Q: The target is the osmotically inducible protein OsmC from Chloroflexota.

Target sequence: MHAPADANGGTPMDYLLAGVAGCTAIDVIGILQKKRQNVVGLEVQIHGTQAETAPNVFTKAHITYIVRGENISPAAVEQAIELSETKYCSASIMFQRSGTQVTTEYRIEETAPAGAAL

Starting minibinder sequence: DNNDNPNEVDVRFILYVPPGSTYRFAFEYIKRGKRTRIIIIFDEYGNIVKIIRAESDEEFDKIIKEIEKEFEEEAKKLEQ

Here is the predicted structure of the unmutated complex.
């Protein structure tokens, strides 16, 4: 089986960062749903910075969560992110333990107005 | 100085959850500097369905709009 179209694209280090994004997205959405939040979408953006010299390890990762839904609780979002980053997201915790400076922020994008007509 | 630093990588993971559903759509992309490298599309079970290399911002935007339109149409169907 030939490697797919990514043979000329991403580096292995890029896919490590992509793994962090997927890992924390799954944790956060699951936690928000358990907290009965009316979530319709989640975007996770990670800006990663590698050291300038070999072995070019990630030194910083800034994670921005964009939660889309109706009447989303900021406290629920904060709790979900805290749990992901400190307890559940193995990939992010591995980065943190290796010395990568991981920082987070979030925004909430409210969708359809409350009481949308039937 | 607006540097396109090759030591910096941006990743976006976008997840749609139709209202009142456990059904999920996701895609992810990786960008280093100004070059969009990979878009990965997943099914509702988390399996990779398609991997696309976007060679320009114009191609990337077109693909993303198509994916979002498909997800919106499927979400609308589930809202029935």
């Amino acid at each position: 089986m030939h490697a797919p179209a990514d043979a000329n694209g991403g580096t292995p280090m890029d896919y490590l960062l992509a793994g962090v994004a997927g890992c924390t997205a799954i944790d956060v959405i699951g936690i928000l749903q358990k907290k009965r939040q009316n979530v319709v979408g989640l975007e996770v953006q990670i800006h990663g910075t590698q050291a300038e010299t070999a072995p070019n390890v990630f030194t910083k990762a800034h994670i921005t969560y964009i939660v889309r839904g109706e009447n989303i609780s900021p406290a629920a979002v904060e709790q979900a992110i805290e749990l992901s980053e400190t307890k559940y997201c193995s990939a992010s915790i591995m980065f943190q333990r290796s010395g990568t400076q991981v920082t987070t922020e979030y925004r909430i994008e409210e969708t359809a107005p409350a009481g949308a007509a039937l | 100085d607006n540097n396109d630093n090759p030591n910096e990588v941006d990743v976006r993971f976008i997840l749609y959850v139709p209202p009142g559903s456990t059904y999920r759509f996701a895609f992810e992309y990786i960008k280093r500097g100004k070059r969009t490298r990979i878009i990965i599309i997943f099914d509702e079970y988390g399996n990779i369905v398609k991997i696309i290399r976007a060679e320009s911002d114009e191609e990337f935007d077109k693909i993303i709009k198509e994916i979002e339109k498909e997800f919106e149409e499927e979400a609308k169907k589930l809202e029935q």

A: Every structure and outcome here comes from prediction, with nothing measured.

Q: What happens on changing the binder's glutamate 8 to arginine and aspartate 10 to glutamate?

A: Predicted binding is much weaker. Both original residues hydrogen-bond to the target's His47, which Glu8 also rests against. The variant cannot be placed reliably on the target, perhaps because those contacts are disturbed, though neither mutation can be blamed alone.

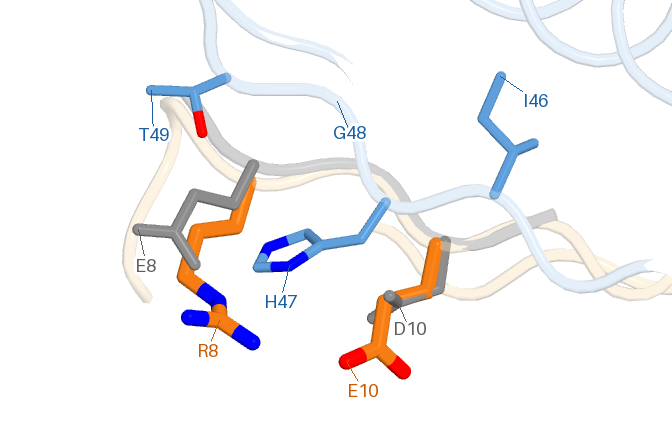
Glutamate 8 to arginine and aspartate 10 to glutamate, with old side chains gray, new ones orange, and target residues Ile46 through Thr49 blue. These views use one predicted model apiece and draw its polar contacts as dashes; the text goes by what most predictions agree on, which may be fewer bonds.

Q: What about asparagine 7 to tyrosine?

A: The modelled interface improves, and this variant becomes the parent sequence. This loop position keeps its backbone hydrogen bond to target Gln50 but now leans on target Glu52 instead of Gln50. The broad ring may offer enough to offset what is lost: binder Val9 leaves target Asp14, and binder Arg37 leaves target Gly9 and Asp14.

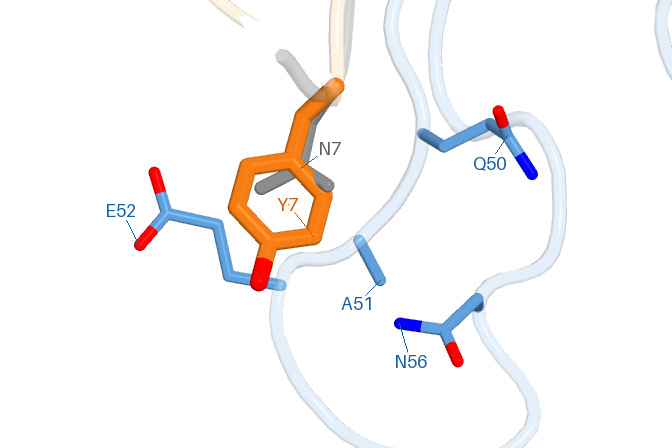
Asparagine 7 to tyrosine, with target Gln50, Ala51, Glu52 and Asn56.

Q: And arginine 32 to lysine?

A: Predicted affinity is far lower. On the binder's second strand, Arg32 forms a salt bridge with target Asp14 and a hydrogen bond with target Gln50, whereas lysine holds no lasting contact. The charge is unchanged, so arginine's reach and forked hydrogen-bonding tip probably matter.

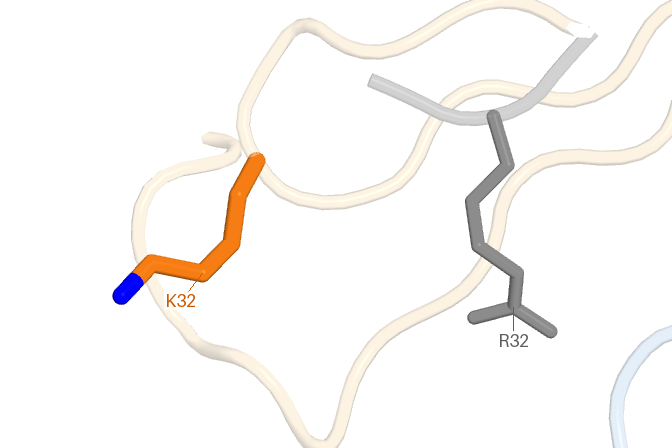
Arginine 32 to lysine, with the old binder superimposed on the new placement.

Q: How does isoleucine 14 to leucine fare?

A: It underperforms badly in silico. Either residue on this first strand touches target Glu43, so the local contact does not explain the result. The binder shifts, however, bringing its Tyr29 to target Gly10 and Asp14 while its Arg12, Glu28 and Ile30 lose contact with target Gln45, Ala18 and Asp14, respectively.

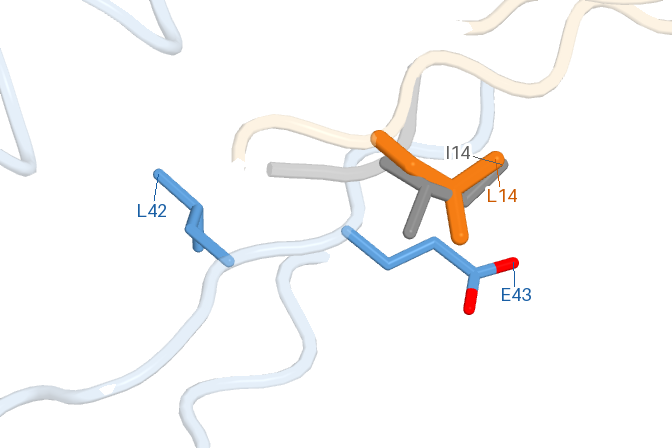
Isoleucine 14 to leucine, with target Leu42 and Glu43.

Q: What does isoleucine 30 to tyrosine do?

A: The modelled interface deteriorates sharply. Ile30, on the binder's second strand, nestles against Asp14, Tyr15 and Ala18 of a target helix. Tyrosine keeps none of this, suggesting that its long ring fits poorly where a compact, branched side chain sits well.

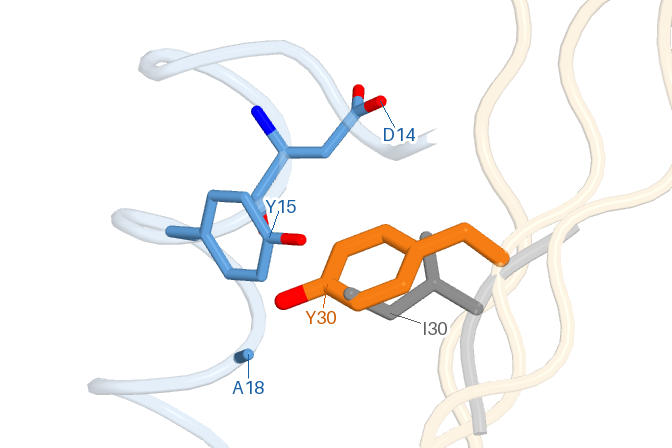
Isoleucine 30 to tyrosine, with target Asp14, Tyr15 and Ala18.

Q: And tyrosine 16 to phenylalanine?

A: Predicted binding is much weaker. Binder Tyr16, on the first strand, only grazes target Val40, Gly41 and Arg68. Removing the hydroxyl loses the brush with Arg68, but such a faint contact hardly explains so large a drop.

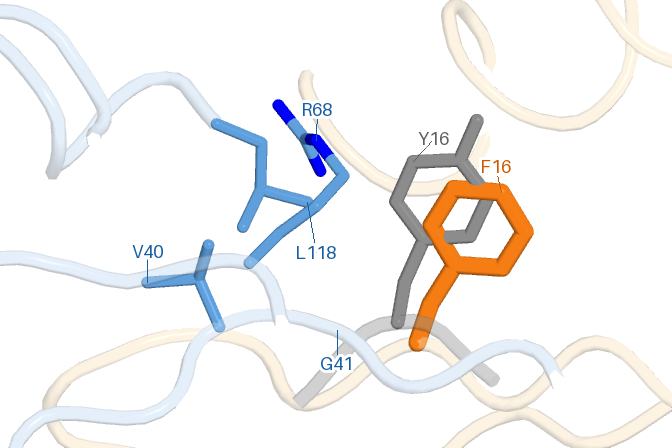
Tyrosine 16 to phenylalanine, with target Val40, Gly41, Arg68 and Leu118.

Q: What about valine 9 to histidine together with isoleucine 30 to valine?

A: This variant greatly underperforms the parent sequence in silico. Binder His9 keeps valine's backbone bond to target Gly48 and contact with Phe58, and its additions include hydrogen bonds to target Asp14 and Gln50. But the shorter Val30 loses the target helix, the binder shifts, and its Arg32 loses the salt bridge to target Asp14. The gains apparently fail to compensate, though the mutations' effects cannot be separated.

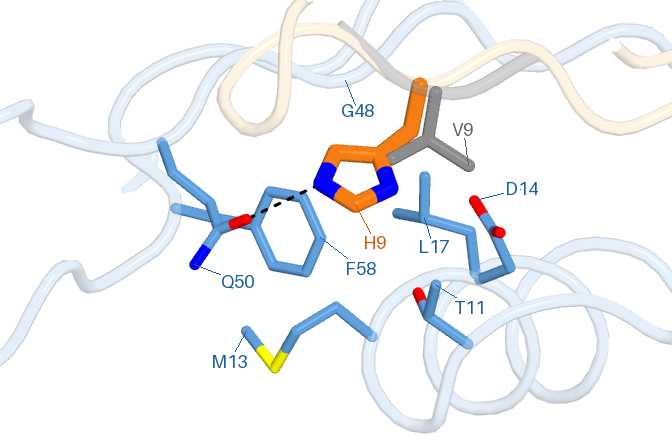
Valine 9 to histidine, with target residues including Asp14, Leu17, Gly48, Gln50 and Phe58.

Q: And valine 11 to tyrosine with threonine 36 to glutamine?

A: Predicted affinity is far lower, and no reliable bound arrangement emerges. Binder Val11 sits against target Leu17 and Ala18 while its backbone bonds to target Ile46. Binder Thr36, on the third strand, merely skims target Gly10 and Asp14. Crowding by tyrosine is plausible, but either mutation could contribute.

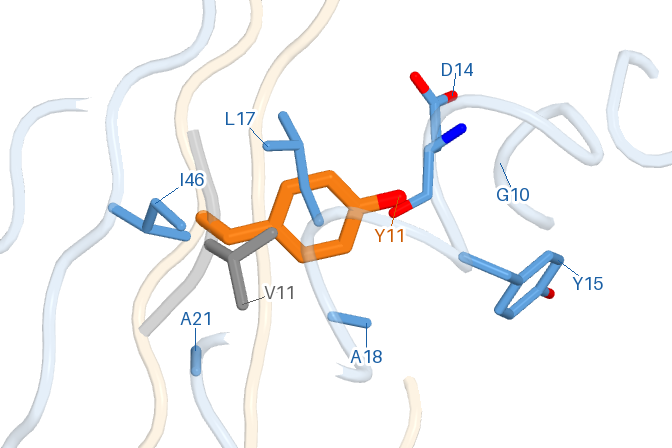
Valine 11 to tyrosine, with target residues including Leu17, Ala18, Ala21 and Ile46.

Q: What comes of arginine 12 to valine?

A: The modelled interface deteriorates markedly. Binder Arg12, on the first strand, forms a salt bridge with target Glu43 and lies against target Gln45. Valine touches both but carries no charge, which points to the lost salt bridge as the likely cost.

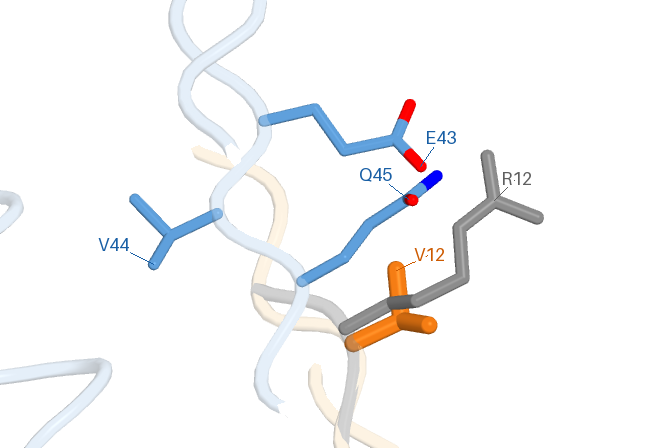
Arginine 12 to valine, with target Glu43, Val44 and Gln45.

Q: How about tyrosine 7 to histidine plus leucine 15 to serine?

A: Together they make predicted binding much weaker. Binder His7 retains tyrosine's contacts and also rests on target Gln50. Binder Ser15 keeps the first strand's backbone bond to target Leu42 and touches that residue, but loses leucine's hydrophobic contact with target Ile29. That loss seems the likelier cause, although neither mutation is tested alone.

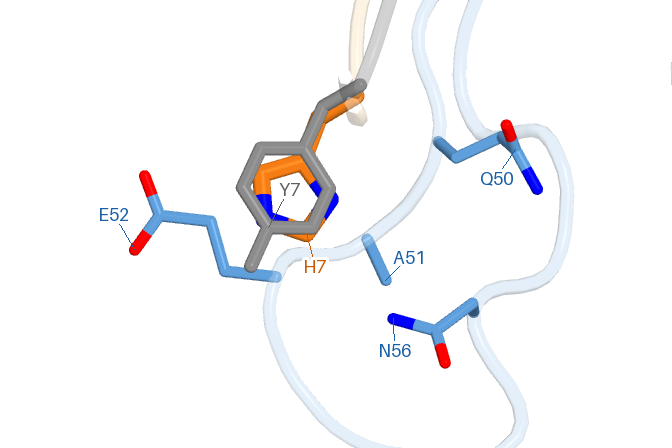
Tyrosine 7 to histidine, with target Gln50, Ala51, Glu52 and Asn56.

Q: What about valine 11 to phenylalanine?

A: Predicted affinity is much lower. Valine fits against Leu17 and Ala18 of the target helix, whereas with phenylalanine the binder finds no dependable position. The space probably cannot take an aromatic ring while the binder's backbone stays paired with target Ile46.

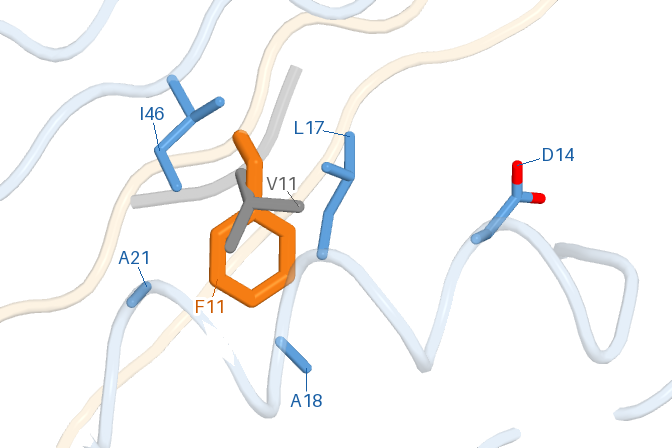
Valine 11 to phenylalanine, with target Asp14, Leu17, Ala18, Ala21 and Ile46.

Q: And threonine 36 to serine?

A: It underperforms by a wide margin in silico. Binder Thr36 has only glancing contact with target Gly10 and Asp14, and serine has none that persists. This explains little, though threonine's branched side chain may help hold the third strand in shape.

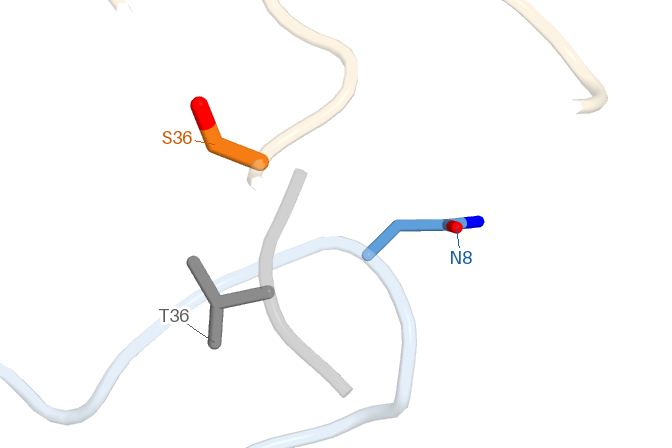
Threonine 36 to serine, with target Asn8 and the old binder overlaid on the new placement.

Q: What does glutamate 55 to lysine do?

A: Predicted binding is about the same, and the mutation is not carried forward. Glu55, in a binder loop, just brushes target Asn8, and lysine makes no stable contact. This peripheral position appears to tolerate either charge.

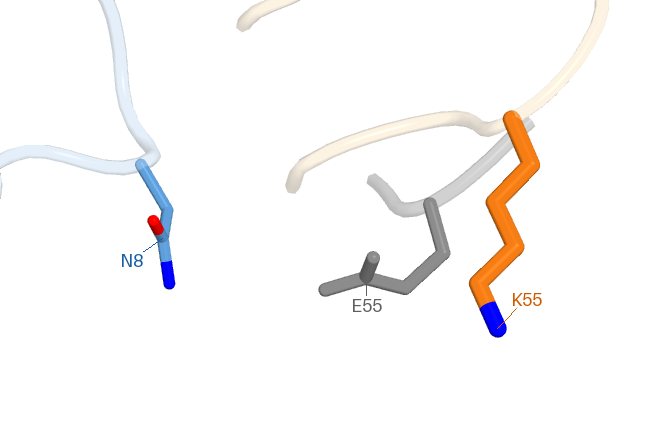
Glutamate 55 to lysine, with target Asn8.

Q: And isoleucine 38 to threonine?

A: The modelled interface deteriorates severely. From the binder's third strand, Ile38 presses against target Gly9 and Tyr15. Threonine holds neither, and binder Ile30 also loses target Ala18. The smaller, more polar side chain probably covers this patch too poorly.

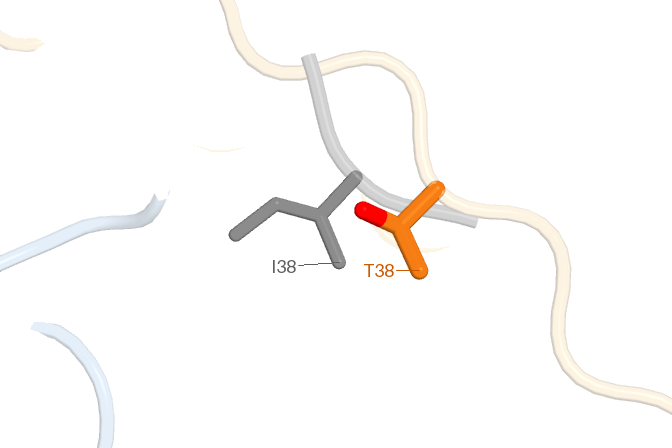
Isoleucine 38 to threonine, with the old binder superimposed on the new placement.

Q: How does glutamate 8 to alanine fare?

A: Predicted binding is far weaker. Binder Glu8 lies against target His47 and hydrogen-bonds to it, while alanine scarcely reaches target His47 and Gly48. The binder also shifts, drawing its Phe27 onto target Tyr15 and Ala18. Glutamate may therefore help keep the first strand aligned.

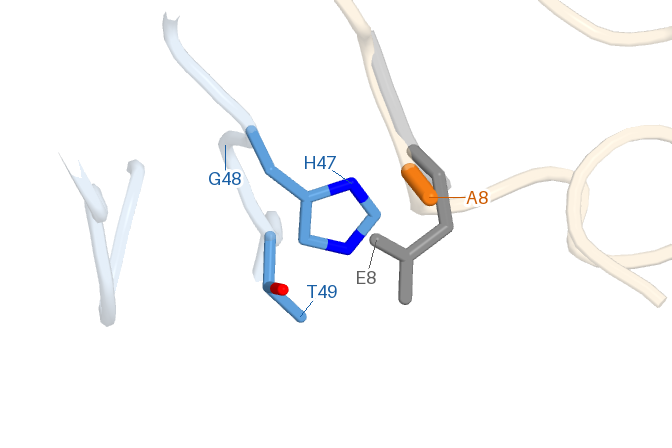
Glutamate 8 to alanine, with target His47, Gly48 and Thr49.

Q: What about valine 11 to leucine?

A: The variant underperforms heavily in silico. Leucine keeps the backbone bond to target Ile46 and the contact with target Ala18, but loses target Leu17 as the binder shifts. Together with the aromatic variants, this suggests a space that suits valine and little more.

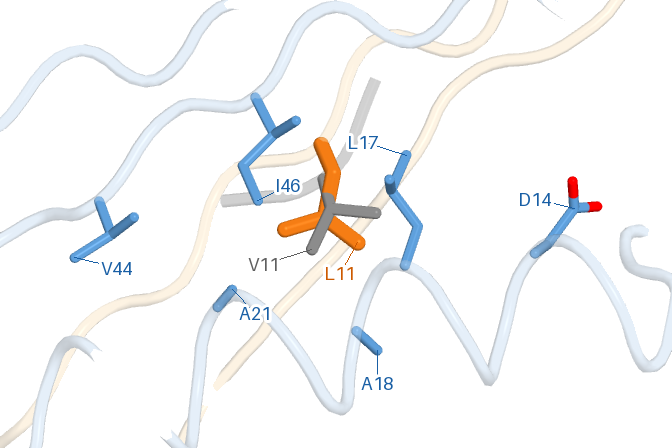
Valine 11 to leucine, with target residues including Leu17, Ala18, Val44 and Ile46.

Q: And isoleucine 14 to histidine with glutamate 79 to glutamine?

A: Predicted affinity is essentially unchanged, so the parent sequence stays. Binder His14 touches target Glu43 as isoleucine does, and position 79, in the binder's helix, has no regular target contact either way. The contacts do not reveal why histidine is tolerated here when leucine is not.

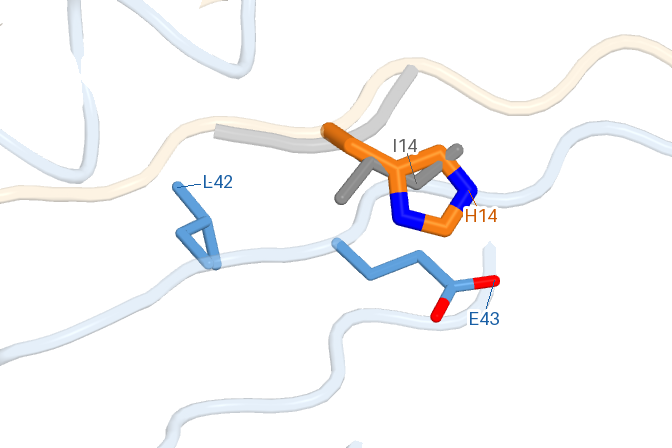
Isoleucine 14 to histidine, with target Leu42 and Glu43.

Q: What about proline 19 to lysine with glutamate 72 to lysine?

A: Predicted binding is stronger, and both mutations are kept. Pro19, in a binder loop, has no sustained target contact in the parent sequence, whereas Lys19 forms a salt bridge with target Glu70. Position 72, in the binder's helix, has no steady partner on the target before or after. The new charge pair is the likely explanation, but neither mutation is isolated.

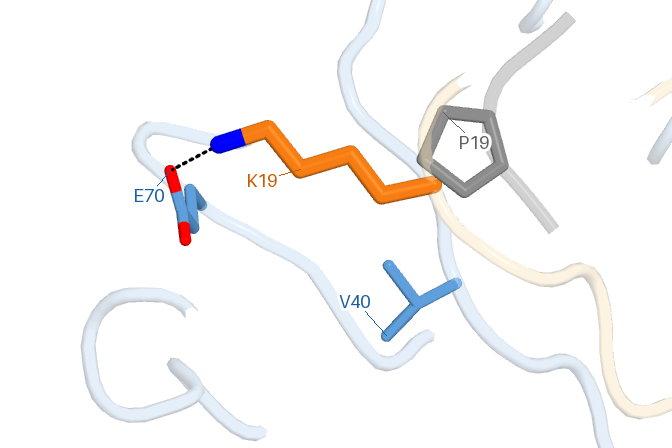
Proline 19 to lysine, with target Val40 and Glu70.

Q: Which design is best overall?

A: The one combining asparagine 7 to tyrosine, proline 19 to lysine and glutamate 72 to lysine. It far outperforms the starting design in silico, and its interface is predicted with confidence.

Its sequence: DNNDNPYEVDVRFILYVPKGSTYRFAFEYIKRGKRTRIIIIFDEYGNIVKIIRAESDEEFDKIIKEIEKEFKEEAKKLEQ

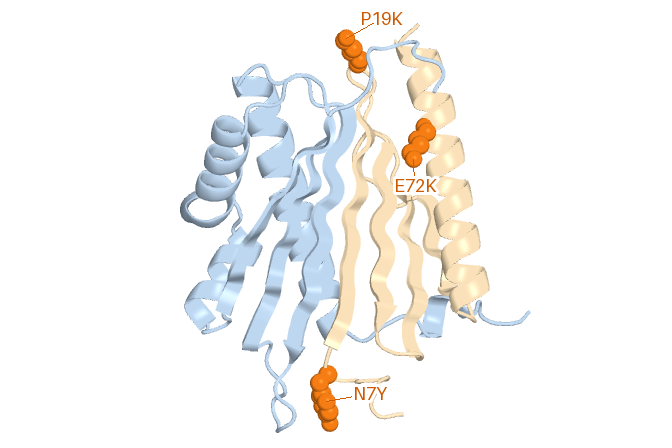
The whole final complex, with the target pale blue, the binder pale orange, and side chains that differ from the start as orange spheres.

Q: What does this target want from a binder?

A: The predictions favor a binder strand whose backbone pairs along the target from Val40 to Gln50. One face is hydrophobic, with binder Val9, Val11, Phe13, Leu15 and Val17 covering target residues such as Phe58, Leu17, Ala21 and Ile29. The other face supplies polar partners: binder Glu8 and Asp10 for target His47, and binder Arg12 for target Glu43.

On the binder's other strands, they favor isoleucines at 30 and 38 around target Tyr15, and arginine at 32 for target Asp14 and Gln50. The gains come with changes in the loops flanking the paired strand: tyrosine at 7 against target Glu52 and, probably, lysine at 19 beside target Glu70.

They disfavor enlarging binder Val11, resizing Ile30, making Ile38 smaller and polar, or removing the polar contacts of Glu8, Arg12 and Arg32. Even conservative mutations at binder positions 14, 16 and 36 sharply lower predicted affinity, so a sparse contact does not make a position safe to change.